User: How can a nanobody cover a greasy patch ringed by charges? The site, on an HxlR family transcriptional regulator from Ktedonobacterales, mixes leucine, valine and methionine with acidic and basic side chains.

Target: MCTRYQQAANLISKRWTPLILKVLLLRPCHYSEIARMVGHISDRVLSIRLRELEEQEIIKRTVFNEIPVRVEYELTAKGQALSEVVEAIERWGAEWLPKPGEDSTPQKDVQQKTG

Starting nanobody: QVQLVESGGGLVQPGGSLRLSCAASGFTFNRYIMNWVRQPPGKGLEWVSGISGFKDLAMYADSVEGRFTIIRDNDKKMVYLQMTSLKTEDTAVYYCAKDKGGFIRQLLRRLARNSEGQGTQVTVSS

The two are predicted to dock like this:
Amino acid sequence: MCTRYQQAANLISKRWTPLILKVLLLRPCHYSEIARMVGHISDRVLSIRLRELEEQEIIKRTVFNEIPVRVEYELTAKGQALSEVVEAIERWGAEWLPKPGEDSTPQKDVQQKTG
Amino acid sequence: QVQLVESGGGLVQPGGSLRLSCAASGFTFNRYIMNWVRQPPGKGLEWVSGISGFKDLAMYADSVEGRFTIIRDNDKKMVYLQMTSLKTEDTAVYYCAKDKGGFIRQLLRRLARNSEGQGTQVTVSS
């Protein structure tokens, strides 16, 4: 198995990382917005994930000199290139997994809607 | 041809409500993030809201959060913007737009070069 494939798979399979990317695909965010939108992630874990993504140049952290200081996270070009991976996860999940909170609906599988 | 047709704009008093619609055609609708973008009089484009193709994640500009709701209907290939508690600052031409995400500034620059629709005018005035 290719080492680059393993590195990409390990990145995308880390807990919370795909959800963080999904949020940032919509817009640049402050720390608190990411925490709120991802949900159920501790501040310690979110801080670690954001630092790791920044170190890998997948996101960038921008500090605006305001009162109080404003910090934003946004995808880099490298990070945006993962949009196809995030979309594939979303599409596969919508097609093959049950909707949250609808487990009483029997074998109603996700049907892909076409335009 | 990709086509996005905005409608539902109009004149409304401060505190009022309005619902914008966007009909989409010419692309695989559920594979794109859909956005609302606006241009206030004499100003550049600004992002208002976006919603994922999976429809369970929506985000808003700080200035409209809590007042506006973005909704999409993948069967009908429609996106809506339900606006409430309108303010004079919300006066603008509103456009819908598709993208793959990641760079709002890039989206805004693309729209400035190649508008995909004519937009719909919202005027909030007493």

Model: It has to bury nonpolar surface without stranding those charges. At the start, binder I33, L57 and M59 cover the patch around target L26, while binder D56, E65 and K100 pair with target K22, R36 and E87, respectively. Numbering is sequential along each chain, with no antibody scheme. Every structure and outcome here is computed rather than measured.

User: Would the binder mutation I104→D tighten or loosen the grip on the target?

Model: Loosen it greatly, the predictions say. Binder I104 rests against target R27, whereas the mutant finds no reliable docking position. Aspartate might seem a partner for arginine, but the cost of shedding its water may outweigh any attraction.

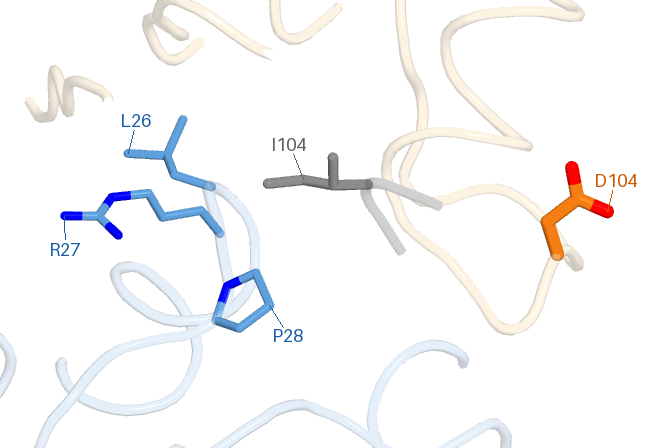
I104→D overlaid on the earlier pose near target L26, R27 and P28, with the old side chain gray, the new one orange and target residues blue. Throughout, dashed lines are the polar contacts of just the one model drawn; the description keeps to bonds found in a majority of the models.

User: Does the nanobody bind better with G50→R/F103→E?

Model: No, it is predicted to bind far worse. Binder G50 grazes target L26, and binder F103 lies against target T76, A77 and Q80. The mutant has no convincing placement. Arginine may crowd the nonpolar patch, though either mutation could be responsible.

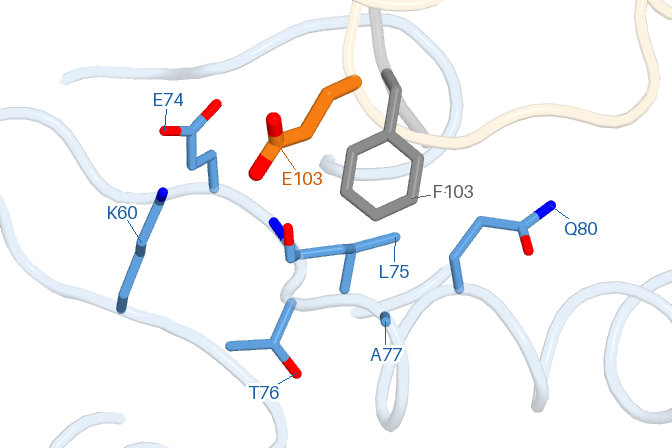
F103→E overlaid on the earlier pose near target T76, A77 and Q80.

User: Is it correct that L57→N/G102→N outperforms the incumbent, our best design so far?

Model: Incorrect; its modelled binding is far weaker. Binder L57 nestles among target K22, V23, L26 and M37, and binder G102 shares a backbone hydrogen bond with target L25. No dependable complex emerges for the mutant. Lost hydrophobic contact, lost glycine flexibility or both could explain that.

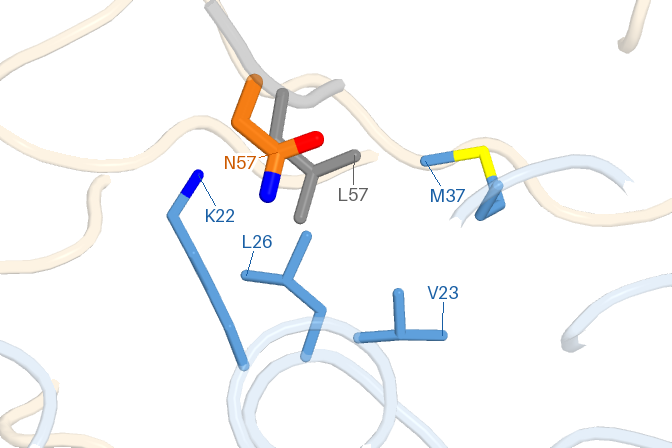
L57→N beside target K22, V23, L26 and M37.

User: Would K55→S tighten or loosen the grip?

Model: Tighten it, by prediction, and this mutant becomes the incumbent. Neither lysine nor serine keeps a lasting contact with the target, so the contacts leave the gain unexplained.

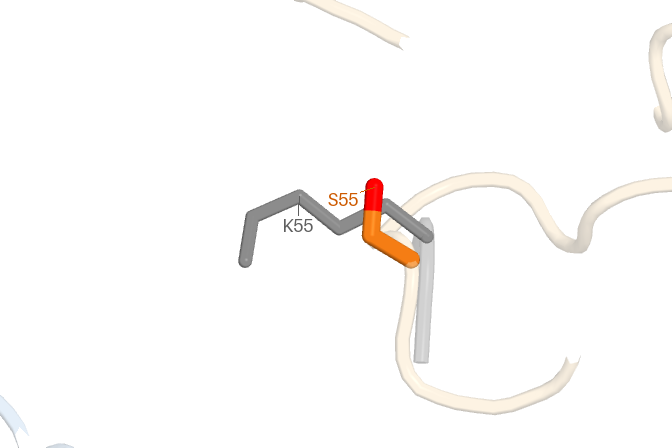
K55→S, with no target residue close enough to draw.

User: Is binding better with I33→M?

Model: No, it is expected to be much worse. Binder I33 sits against target L25 and L26, but with methionine the nanobody has no trustworthy pose. Both side chains are nonpolar, which suggests that isoleucine's shorter, branched shape matters.

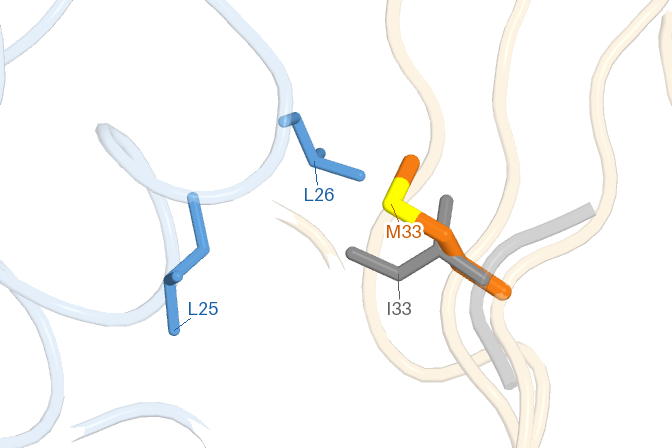
I33→M beside target L25 and L26.

User: Is it fair to say G53→P/I104→M outperforms the incumbent?

Model: Yes, it binds better in the predictions, and both mutations join S55 in the incumbent. Binder G53 only brushes target E90, while proline presses against it and may stiffen the loop. Binder I104 touches target R27, whereas methionine has no consistent partner in this complex. Neither mutation can take sole credit.

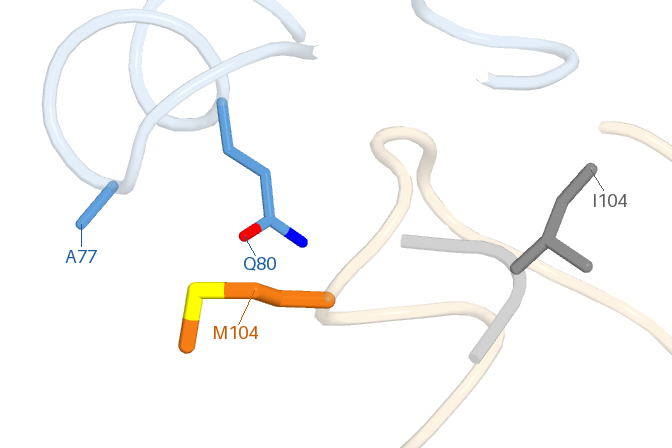
I104→M near target A77 and Q80, with the old binder overlaid on the new pose.

User: Would R105→G strengthen or weaken the hold?

Model: Neither, likely; predicted binding is about level, so the incumbent stays. Neither residue holds on to the target. Binder M104 picks up a contact with target P28, without evident benefit.

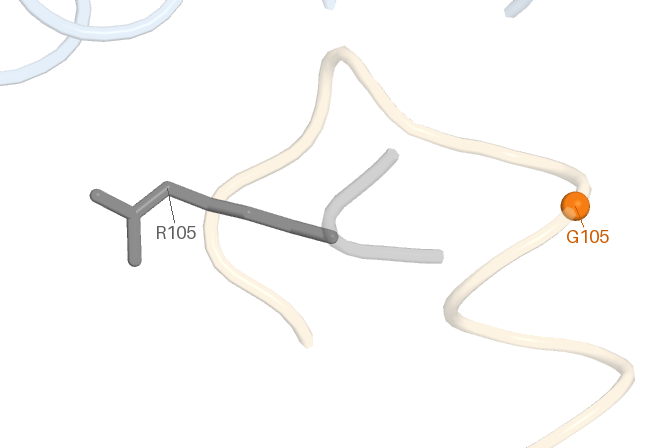
R105→G, with the old binder overlaid on the new pose and no target residue in range.

User: Does the nanobody bind better with M59→T?

Model: No, worse, as modelled. Binder M59 spreads across target V23, L26, R27, C29 and M37. Threonine adds a hydrogen bond to target R27 but no longer reaches V23 or C29. The bond apparently cannot repay the lost coverage.

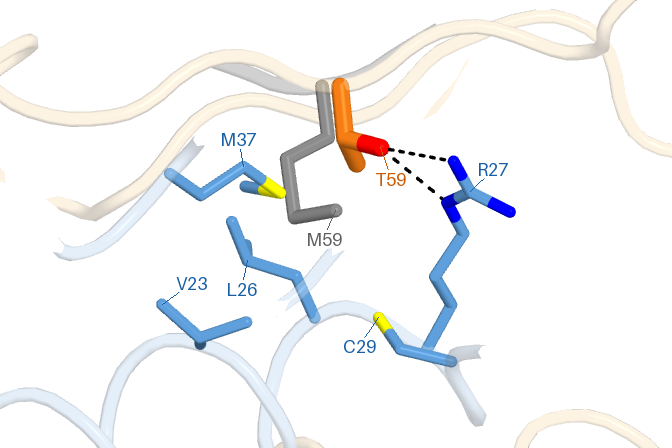
M59→T beside target V23, L26, R27, C29 and M37.

User: Does G102→Q outperform the incumbent?

Model: No, it is predicted to underperform. Glycine's backbone hydrogen bond with target L25 disappears, and glutamine merely skims target L25 and Q80. The bond may require a backbone shape that glycine adopts more easily.

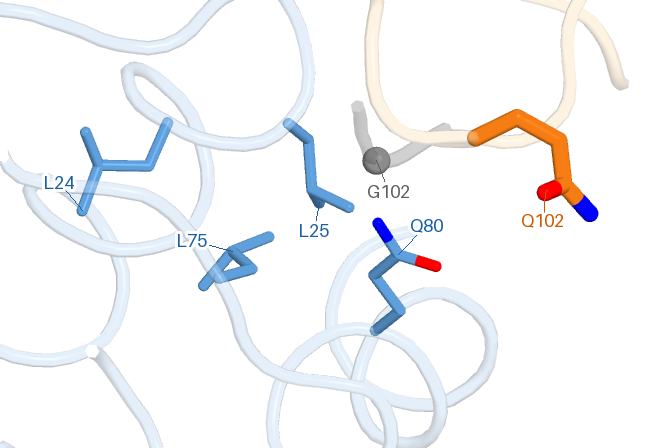
G102→Q beside target L24, L25, L75 and Q80.

User: Would R105→T tighten or loosen the grip?

Model: Probably neither; computed binding is similar, and the mutation is not kept. Threonine, like arginine and glycine, has no persistent target contact here, suggesting that this side chain contributes little.

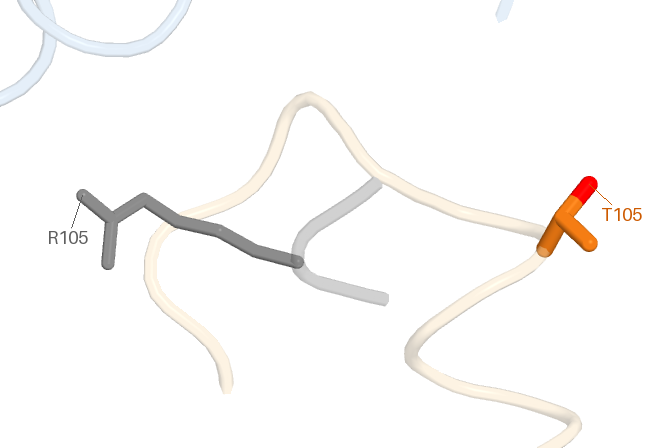
R105→T, with the old binder overlaid on the new pose and no target residue nearby.

User: Is binding better with A58→S/Q106→R?

Model: No, it is predicted to be about the same, so the incumbent stands. Binder A58 grazes target L26 and M37, and serine grazes only the latter. Binder Q106 has no regular partner, while arginine just reaches target Q80. Such marginal contacts plausibly count for little.

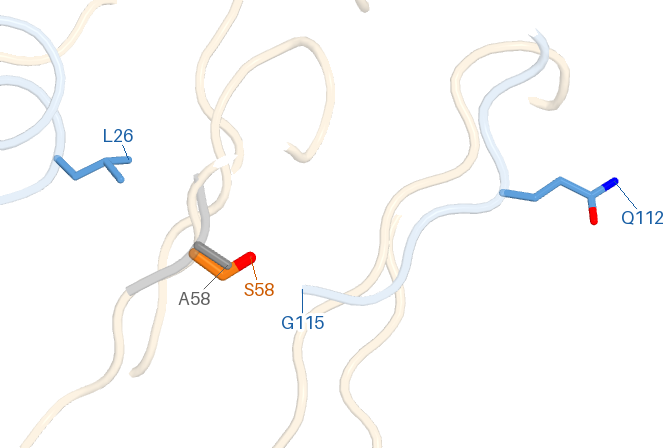
A58→S with target L26, Q112 and G115.

User: Is it correct that F54→R outperforms the incumbent?

Model: Incorrect; predicted binding falls sharply. Binder F54 lies along target E90, R91 and A94. Arginine forms a salt bridge with target E87, but leaves E90 and A94 and sits against the like-charged R91. Binder P53 also loses target E90, and binder Y60 loses its backbone hydrogen bond to target R27. Repulsion and lost packing seem to outweigh the new ion pair.

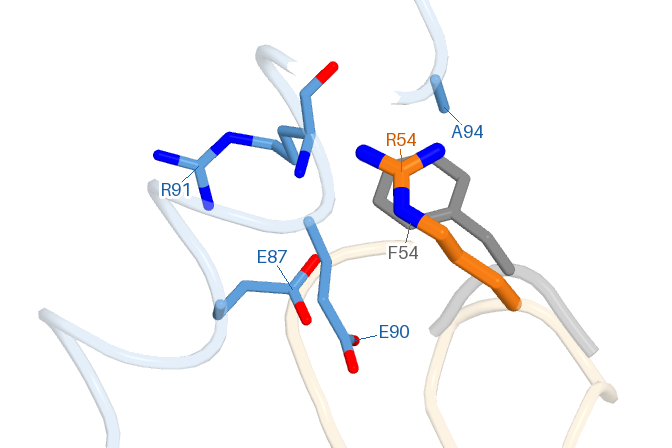
F54→R beside target E87, E90, R91 and A94.

User: Would M104→D strengthen or weaken the hold?

Model: Weaken it severely, by prediction. Neither residue has a stable target contact in this comparison, so direct contacts offer no explanation. Aspartate also fares badly in place of isoleucine, hinting that this loop position tolerates negative charge poorly.

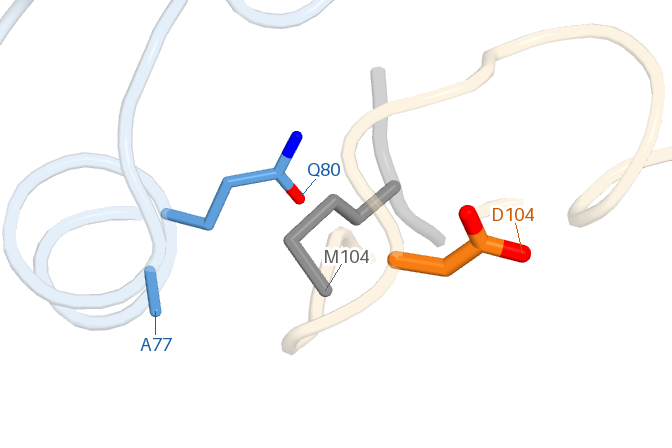
M104→D near target A77 and Q80.

User: Does the nanobody bind better with D56→I/D99→P?

Model: No, it is expected to bind worse. Binder D56 forms a salt bridge with target K22, though near the like-charged E90. Isoleucine touches both, and its backbone hydrogen-bonds to target E90, as do binder S52 and the F54 backbone. Binder P53 shifts from target E90 to E87, while binder R31 loses its packing and salt bridge with target E87. Binder position 99 has no steady partner either way. The lost salt bridges may dominate, but proline could also distort its loop.

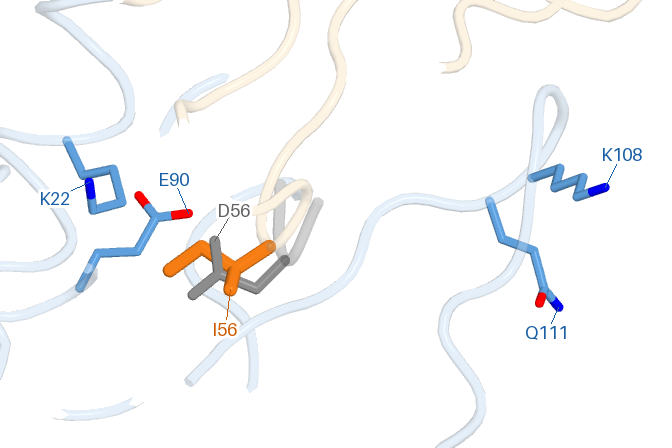
D56→I with target K22, E90, K108 and Q111.

User: Is it fair to say F103→N outperforms the incumbent?

Model: Yes, its predicted binding is better, and it becomes the incumbent. Binder F103 has by now lost its starting contacts, whereas asparagine settles against target Q80. The backbone hydrogen bond to that glutamine passes from binder G101 to G102. A small amide may suit this polar edge better than a bulky ring.

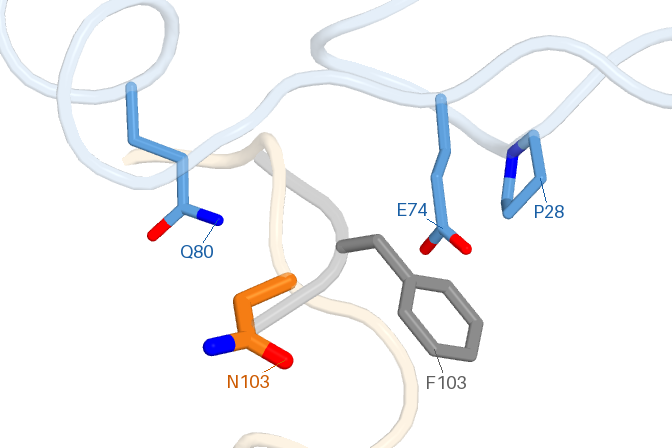
F103→N near target P28, E74 and Q80.

User: Would G101→W tighten or loosen the grip?

Model: Loosen it greatly, as modelled. Glycine lightly touches target L25 and Q80. Tryptophan reaches target K22, L25, S83, E87 and E90, hydrogen-bonding to the last, and binder R105 gains a salt bridge with target E72. However, binder R31 and N103 lose their packing against target E87 and Q80, respectively. The large ring probably wins its contacts by displacing other parts of the interface.

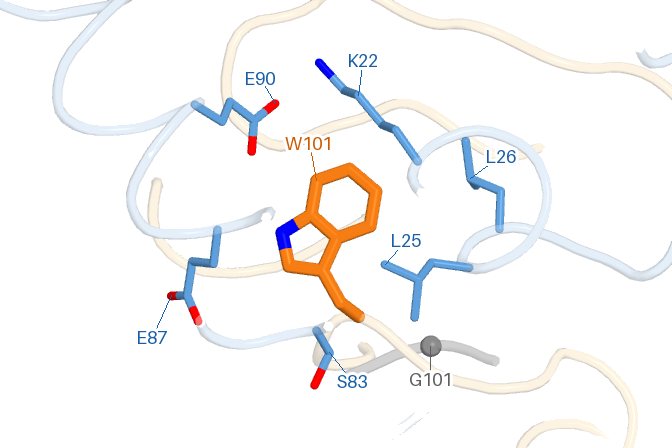
G101→W among target K22, L25, S83, E87 and E90.

User: Is binding better with I33→N/F54→Y?

Model: No, far worse in the predictions. Asparagine keeps isoleucine's contact with target L26 but trades packing against L25 for a hydrogen bond to its backbone. Tyrosine retains target E90 and R91 but loses A94. Binder R31 gains a salt bridge with target E84, while binder P53, M59 and Y60 lose contacts with target E90, V23 and R27, respectively. Added polarity at either position could be at fault.

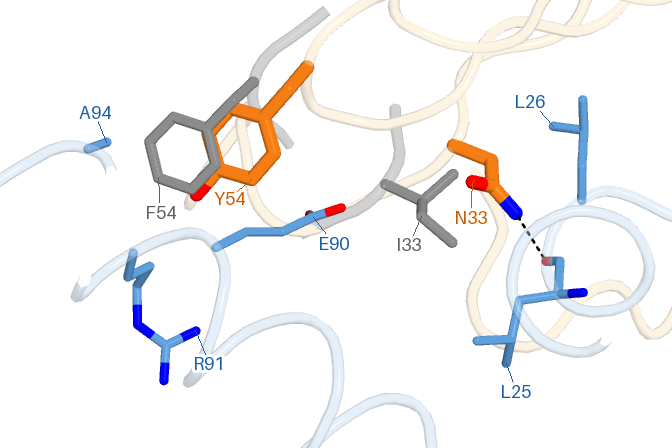
I33→N/F54→Y beside target L25, L26, E90, R91 and A94.

User: Which design comes out best overall?

Model: The one carrying G53→P/K55→S/F103→N/I104→M. It is predicted to bind far better than the start, with a confidently modelled interface in which binder M104 rests against target R27 and P28.

Final nanobody: QVQLVESGGGLVQPGGSLRLSCAASGFTFNRYIMNWVRQPPGKGLEWVSGISPFSDLAMYADSVEGRFTIIRDNDKKMVYLQMTSLKTEDTAVYYCAKDKGGNMRQLLRRLARNSEGQGTQVTVSS

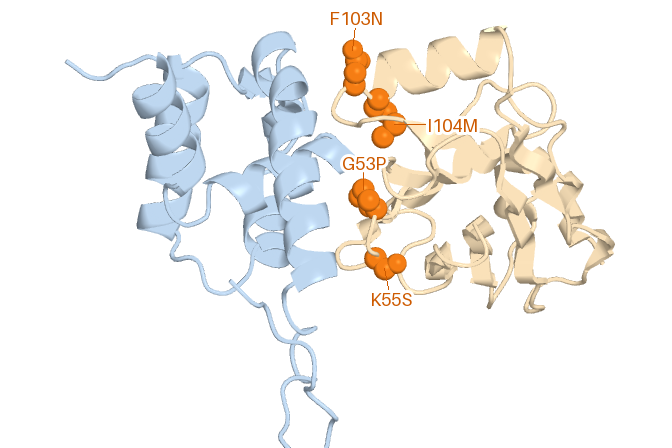
The whole final complex, with the target pale blue, the binder pale orange and side chains that differ from the start as orange spheres.

User: What does this target want from a binder?

Model: The predictions favor closely fitted nonpolar side chains: binder I33, L57 and M59 over target V23, L25, L26 and M37, and binder P53 and F54 along the helix bearing target E90. Around them, binder D56 and E65 supply acids for target K22 and R36, and binder R31 and K100 supply bases for target E87.

They also favor glycines at binder positions 101 and 102, where the backbone approaches target L25 and Q80, a small amide at binder 103, a nonpolar residue at 104 and serine over lysine at 55. Binder 105 appears tolerant. The binder changes to avoid are bulk at 101 or 102, aspartate at 104, arginine at 54, a shorter side chain at 59 and a reshaped one at 33. On this surface, a new hydrogen bond or salt bridge seldom seems to repay disturbed packing.